Q: What is the target?

A: It is a nucleotidyltransferase domain-containing protein from a Spirochaetaceae bacterium, possibly just one domain of it. The binder is an antibody Fv, numbered sequentially along each chain.

Q: These are the starting sequences.

Target: MNWTAEDTREVAQRRLKKEAVRAAALEQRRSAAHEHAAKLAQEIGAADTTVRRIWGFGSVFDRRLRFREGSDIDLAVEGGSIVAWKMSQQSDWKIDWVELEEQDDSMLRSVQSAGVVLYER

Starting antibody: VH: QVQLQQSGPGLVKPSQTLSLTCTVAGGSISSGGSSWSWIRQPAGKGLEWIGRINDSGVTKYNPSLKSRVTISVDTSKNQFSLRLSSVTAEDTAVYYCARITRSGGGFPYTIDVWGKGTTVTVSS VL: AIRMTQSPSSLSASVGDRVTITCQASQDIDIALNWYQQKPGKAPKLLIYVASNLQTGVPSRFSGSGFGTDFTFTISSLQPEDIATYYCQQDFIRSWTFGQGTKLEIK

Where is the site?

A: It spans the target's helical residues I82, V83, W85, K86, E101 and E102, strand residues V77, W97 and E99, and loop residues T50, G79 to S81, Q103 and D104. Every structure and outcome here is a computed prediction, not a measurement of binding.

Q: What does heavy-chain P108L do, in CDR-H3?

A: The proline makes no lasting contact with the target. Replacing it is predicted to be helpful, and this variant becomes the incumbent, the design against which later variants are judged. Leucine rests against the target's I82, probably covering hydrophobic surface that the compact proline cannot reach. Heavy-chain K60 also gains a hydrogen bond to the target's E101 backbone, while light-chain A32 loses touch with I82.

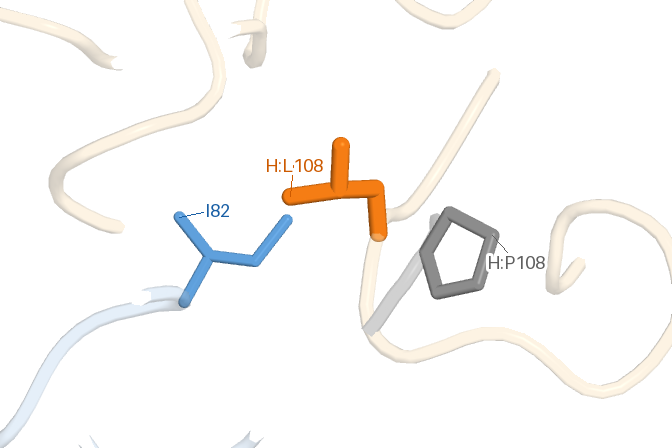
Heavy-chain P108L beside the target's I82, with the old side chain gray, the new one orange and target residues blue. Dashes in these pictures mark polar contacts in a single prediction; the discussion ignores those that don't recur across predictions.

Q: What about heavy-chain I29V, in CDR-H1?

A: I29 has no regular partner on the target. The replacement is predicted to be harmless, with no gain, so the incumbent stays. Valine makes no contact either. Heavy-chain K60 lets go of the target's E101, which suggests that this interaction contributes little.

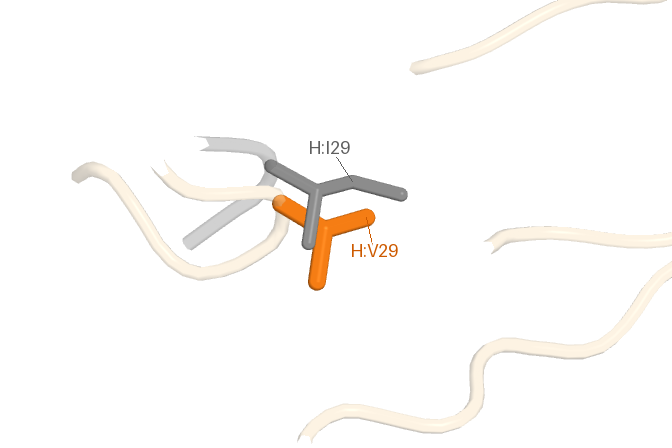
Heavy-chain I29V, with no target residue near enough to draw.

Q: Suppose heavy-chain K60I and F107Y come together?

A: K60, in CDR-H2, lies against the target's E101 and hydrogen-bonds to its backbone. F107, in CDR-H3, touches the target's S81, I82, W85 and E99. The pair is predicted to be advantageous, and both join L108 in the new incumbent.

I60 only grazes E101 and E102. Y107 keeps the phenylalanine's partners, adds G80 and W97, and hydrogen-bonds to W97 and the G79 backbone, while its own backbone bonds to E99. Light-chain R94 gains a salt bridge to E101, and heavy-chain N54 another hydrogen bond to E102. Tyrosine plausibly suits this spot by offering a ring to its hydrophobic part and a hydroxyl to its polar part, though the variant cannot divide the credit between the replacements.

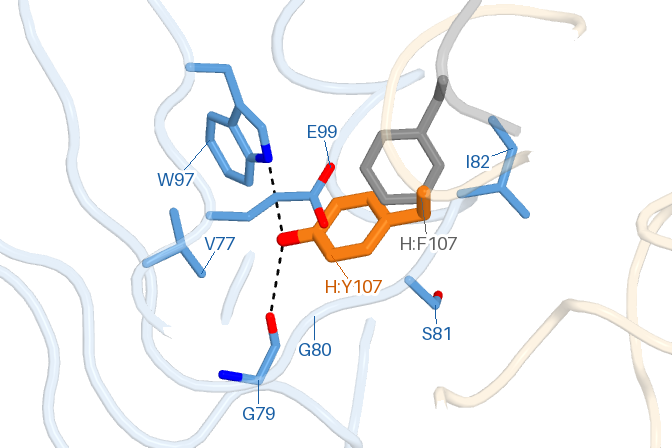
Heavy-chain F107Y among the target's G79, G80, S81, I82, W97 and E99, with the old binder laid onto the new pose.

Q: How does heavy-chain Y109S fare with light-chain D30H?

A: Y109, in CDR-H3, just brushes the target's E99 and E102. D30, in CDR-L1, sits against the target's I82 and V83 and forms a salt bridge with K86. This variant is predicted to be harmful and is set aside. S109 makes no contact, and H30 keeps I82 and V83 but lacks the salt bridge. Despite new contacts by heavy-chain R102 and light-chain R94, heavy-chain Y107 loses its backbone bond to E99. The missing charge or the missing ring could be responsible.

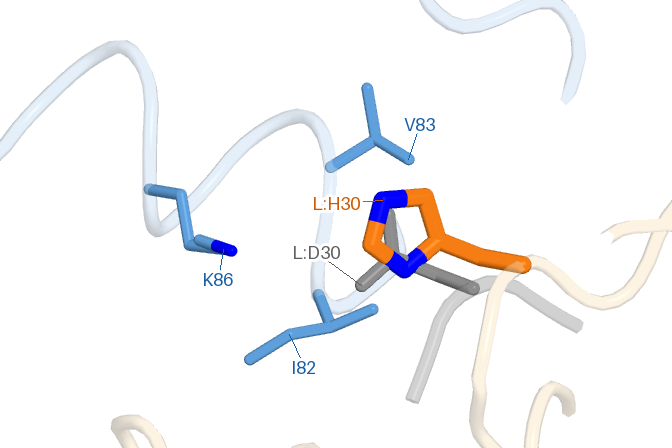
Light-chain D30H beside the target's I82, V83 and K86.

Q: And heavy-chain S56K with light-chain L33V?

A: Neither S56, in CDR-H2, nor L33, in CDR-L1, engages the target. The combination is predicted to be tolerated, leaving the incumbent in place. K56 hydrogen-bonds to the target's Q103, and V33 remains out of contact. A bond from a flexible lysine may add little when water can satisfy the same groups.

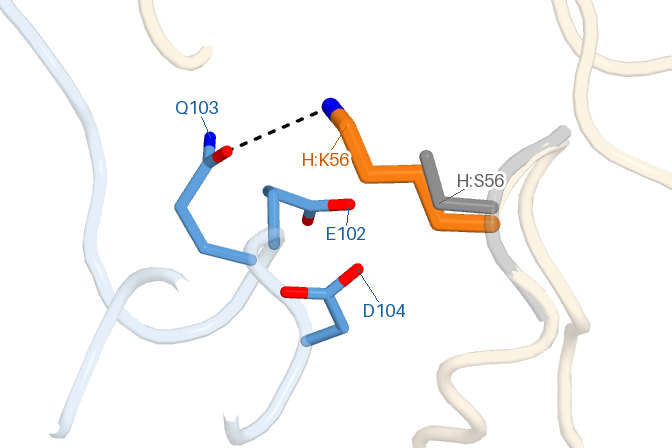
Heavy-chain S56K near the target's E102, Q103 and D104.

Q: What happens with heavy-chain Y107K?

A: The tyrosine lies against the target's G80, S81, I82, W85, W97 and E99, with hydrogen bonds to G79, W97 and E99. Lysine here is predicted to be damaging and is not kept. It touches only W85 and E99, the tyrosine's hydrogen bonds vanish, and heavy-chain R102 loses its salt bridge to E99. A slender, charged chain seems a poor substitute for the broad ring and its hydroxyl.

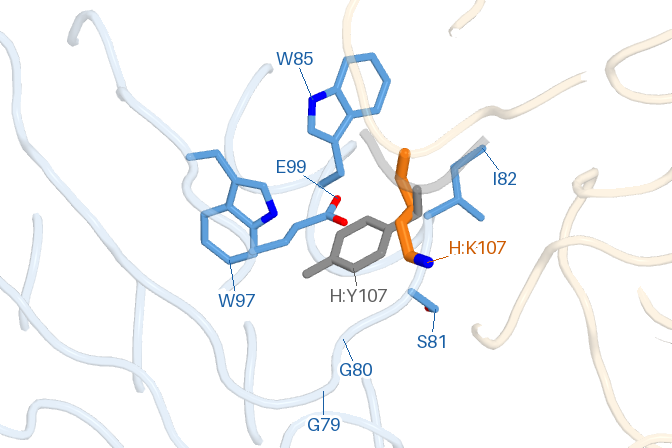
Heavy-chain Y107K among the target's G79, S81, I82, W85, W97 and E99.

Q: What if light-chain D30H accompanies heavy-chain S34L?

A: S34, in CDR-H1, has no steady partner, whereas D30 meets the target's I82, V83 and K86. Together the replacements are predicted to be harmful, so the incumbent stands. L34 reaches nothing on the target. H30 again lacks the K86 salt bridge, and heavy-chain Y107 loses its backbone bond to E99. The bridge is a plausible cause, but the bulkier leucine might also disturb its own loop.

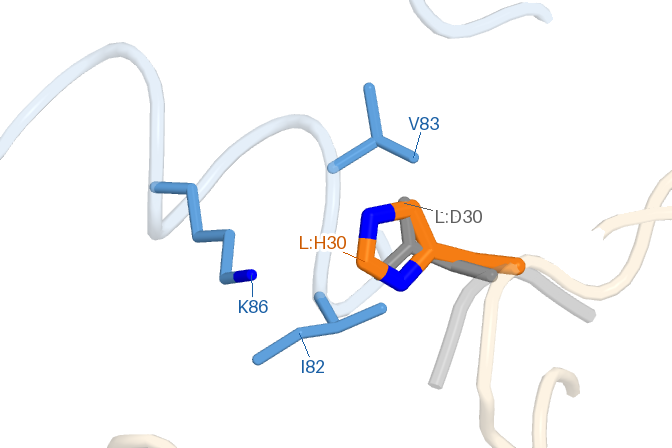
Light-chain D30H with the target's I82, V83 and K86.

Q: What comes of heavy-chain D55Y plus S56K?

A: Both original CDR-H2 residues stay clear of the target. This variant is predicted to be harmless but no improvement, and is not carried forward. K56 again bonds to the target's Q103, while Y55 finds no partner. That bond has now appeared in different combinations without evident benefit.

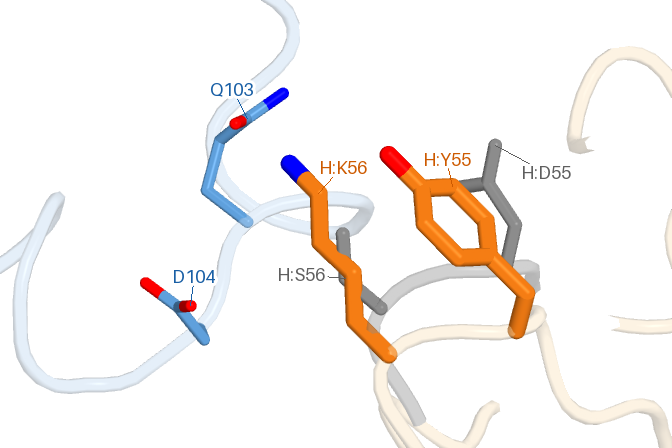
Heavy-chain D55Y and S56K near the target's Q103 and D104.

Q: How about heavy-chain V58N with Y107R?

A: V58, in CDR-H2, rests on the target's E102, Q103 and D104, and Y107 occupies its spot between G79, I82, W85 and W97. The pair is predicted to be severely damaging and is dropped. N58 trades the valine's contacts for a hydrogen bond to the Q103 backbone. R107 touches S81, I82 and W85, bonds to the G80 backbone and forms a salt bridge with E99, but loses G79 and W97. Heavy-chain R102 loses its own bridge to E99, so the new one may merely displace it. Either replacement could account for much of the loss.

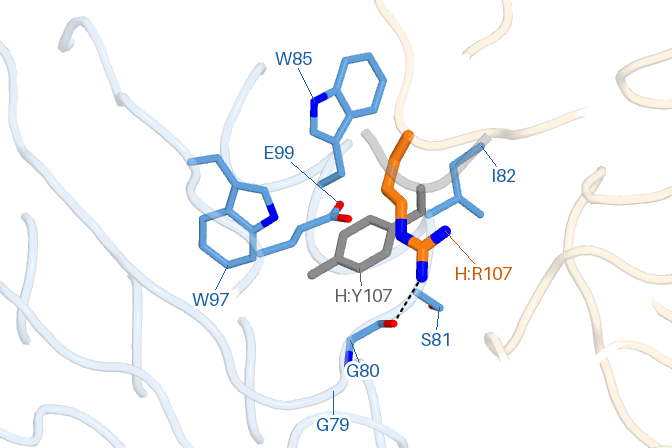
Heavy-chain Y107R among the target's G80, S81, I82, W85, W97 and E99.

Q: What of heavy-chain T110V with light-chain D30H?

A: T110, in CDR-H3, does not engage the target, and D30 has its contacts with the target's I82, V83 and K86. This combination is predicted to be tolerated, without displacing the incumbent. V110 makes no contact, and H30 keeps I82 and V83 while giving up the salt bridge. Losing that bridge is therefore not always costly. Valine might compensate indirectly, but the contacts do not show how.

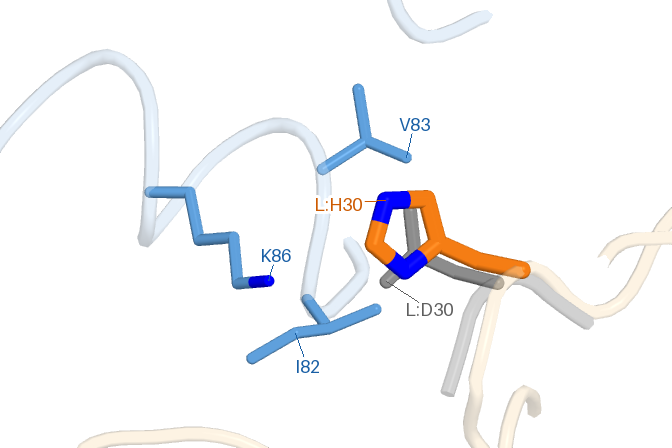
Light-chain D30H next to the target's I82, V83 and K86.

Q: And heavy-chain G32S with light-chain D30H?

A: G32, in CDR-H1, lies off the interface, while D30 touches the target's I82 and V83 and pairs with K86. The variant is predicted to be harmful and is not adopted. S32 gains no contact, and the only interaction lost is the K86 bridge. Histidine may be a liability whose cost depends on its companion, or the loop may need glycine's flexibility.

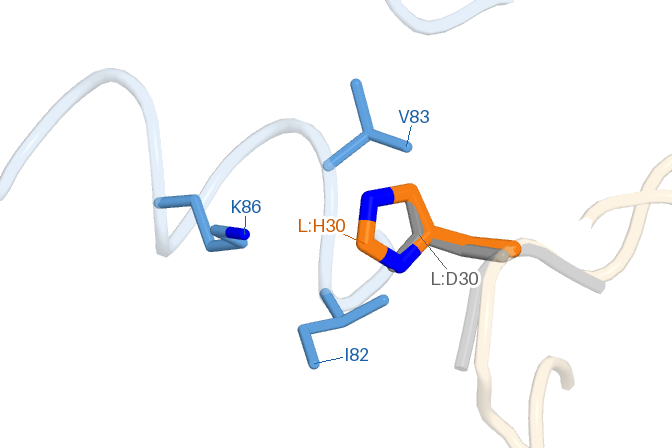
Light-chain D30H alongside the target's I82, V83 and K86.

Q: What does light-chain L33V do alone?

A: L33 has no contact with the target. On its own, the replacement is predicted to be harmless, and the incumbent is unchanged. Valine also stays off the interface, and the smaller hydrophobic side chain apparently supports CDR-L1 just as well.

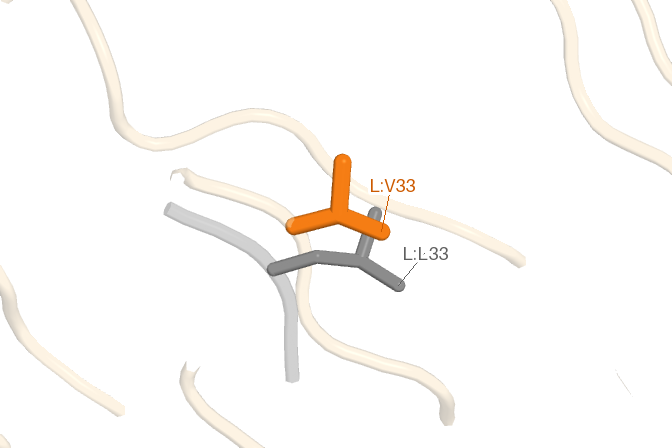
Light-chain L33V, with no target residue close enough to show.

Q: What about light-chain D30I?

A: The aspartate lies against the target's I82 and V83 and pairs its charge with K86. Isoleucine is predicted to be very damaging and is discarded. It retains only V83, and heavy-chain Y107 loses G80 and its hydrogen bonds to G79 and W97. Histidine also lacks the salt bridge yet fares less badly, so charge is unlikely to be the whole explanation. The branched, nonpolar side chain may shift the fit enough to unseat the tyrosine.

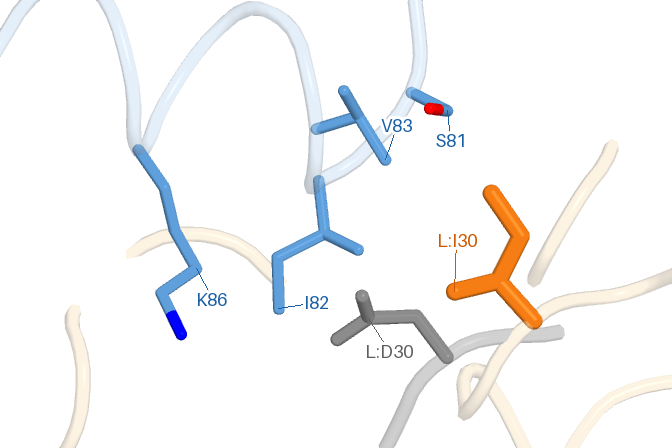
Light-chain D30I near the target's S81, I82, V83 and K86.

Q: How do heavy-chain R102Y and G104F fare together?

A: Both are in CDR-H3, where R102 forms a salt bridge with the target's E99 and G104 has no partner. They are predicted to be strongly harmful, and the incumbent remains. Y102 makes no lasting contact, F104 merely skims the target's W85, and heavy-chain Y107 loses its backbone bond to E99. Removing a positive charge beside an acidic patch and stiffening a glycine-rich loop are both plausible causes.

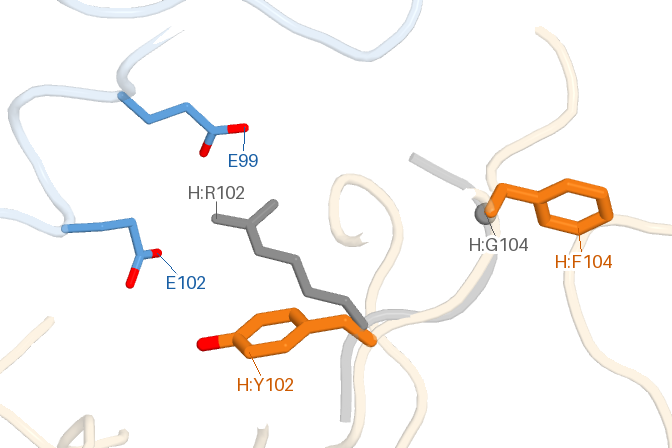
Heavy-chain R102Y and G104F near the target's E99 and E102.

Q: What if heavy-chain L108P restores the original proline?

A: L108 rests against the target's I82. The reversal is predicted to be damaging, so leucine stays. Proline loses that contact, and neighboring Y107 loses G80 and its bonds to G79 and W97. New hydrogen bonds from heavy-chain Y109 to E99 and light-chain R94 to G79 do not make up for this. Leucine probably both covers I82 and helps position the tyrosine.

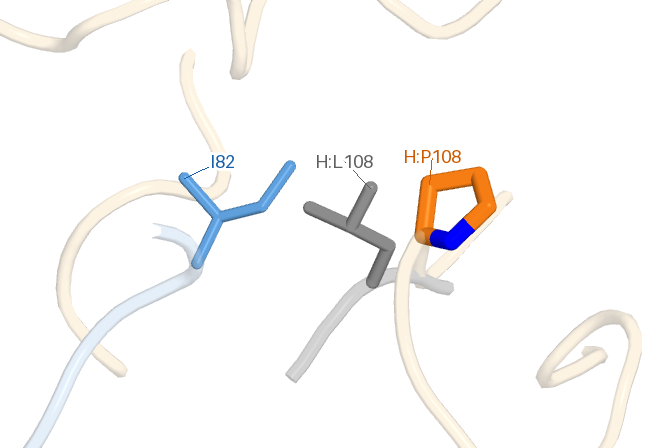
Heavy-chain L108P beside the target's I82.

Q: What does heavy-chain G106S change?

A: This CDR-H3 glycine has only glancing contact with the target's I82, W85 and E99. Serine is predicted to be tolerated, with no advantage, and is not kept. It settles against W85 without altering other contacts, suggesting there is room for a small side chain but little to gain from this one.

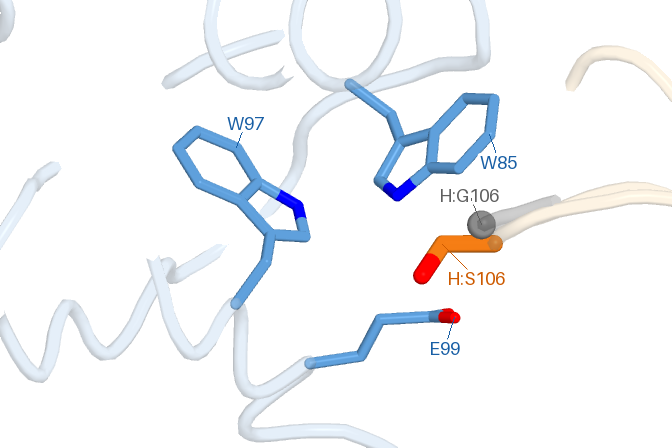
Heavy-chain G106S near the target's W85, W97 and E99.

Q: And heavy-chain Y107L?

A: Y107 contacts the target from G79 to I82, along with W85, W97 and E99. Leucine in its place is predicted to be harmful and is not retained. Like lysine, it touches only W85 and E99 and makes none of the tyrosine's hydrogen bonds. Hydrophobicity alone seems insufficient without the ring's reach and a polar tip.

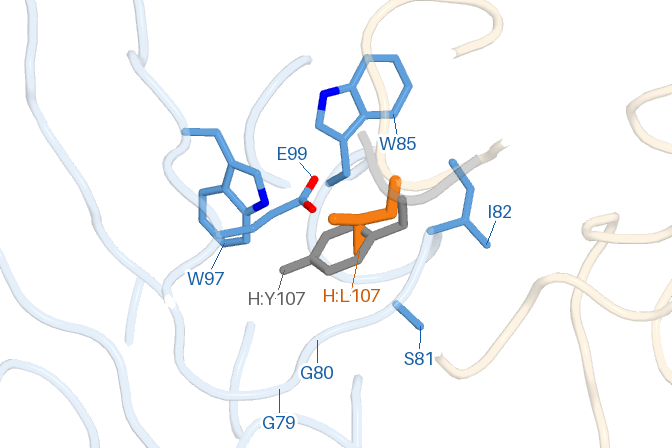
Heavy-chain Y107L among the target's G79, S81, I82, W85, W97 and E99.

Q: Which design is best overall?

A: It is the incumbent carrying heavy-chain K60I, F107Y and P108L, with the light chain unchanged. It is predicted to be far better than the start, and its modelled interface is moderately confident.

Final antibody: VH: QVQLQQSGPGLVKPSQTLSLTCTVAGGSISSGGSSWSWIRQPAGKGLEWIGRINDSGVTIYNPSLKSRVTISVDTSKNQFSLRLSSVTAEDTAVYYCARITRSGGGYLYTIDVWGKGTTVTVSS VL: AIRMTQSPSSLSASVGDRVTITCQASQDIDIALNWYQQKPGKAPKLLIYVASNLQTGVPSRFSGSGFGTDFTFTISSLQPEDIATYYCQQDFIRSWTFGQGTKLEIK

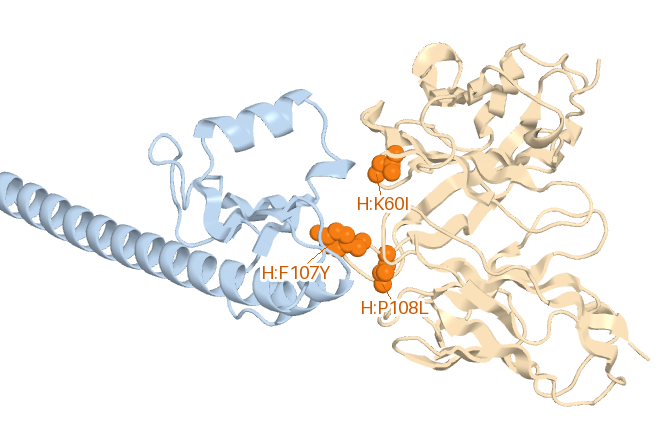
The whole final complex, with the target pale blue, the binder pale orange and side chains that differ from the start as orange spheres.

Q: What does this target want from a binder?

A: The predictions favor tyrosine at heavy-chain 107, lying against the target's I82 and W85 and hydrogen-bonding to G79 and W97, with leucine at 108 also covering I82. They favor aspartate at light-chain 30, facing K86.

Around this center, the target's acidic residues meet arginines: heavy-chain R102 pairs with E99, heavy-chain R52 with E102, and light-chain R94 with E99 and E101. Heavy-chain N54 bonds to E102, heavy-chain V58 rests on E102 to D104, and light-chain F92 covers T50 and S81 to V83. None of these supporting positions is varied alone, so their individual value is uncertain.

The predictions disfavor lysine or leucine at heavy-chain 107, proline at 108, and above all isoleucine at light-chain 30, where histidine is also risky. They weigh heavily against the heavy-chain pairs V58N with Y107R and R102Y with G104F. Extra contacts at heavy-chain 56 and 106 bring no evident gain, so the modelled priority is to keep the tyrosine seated, I82 covered and the charges paired.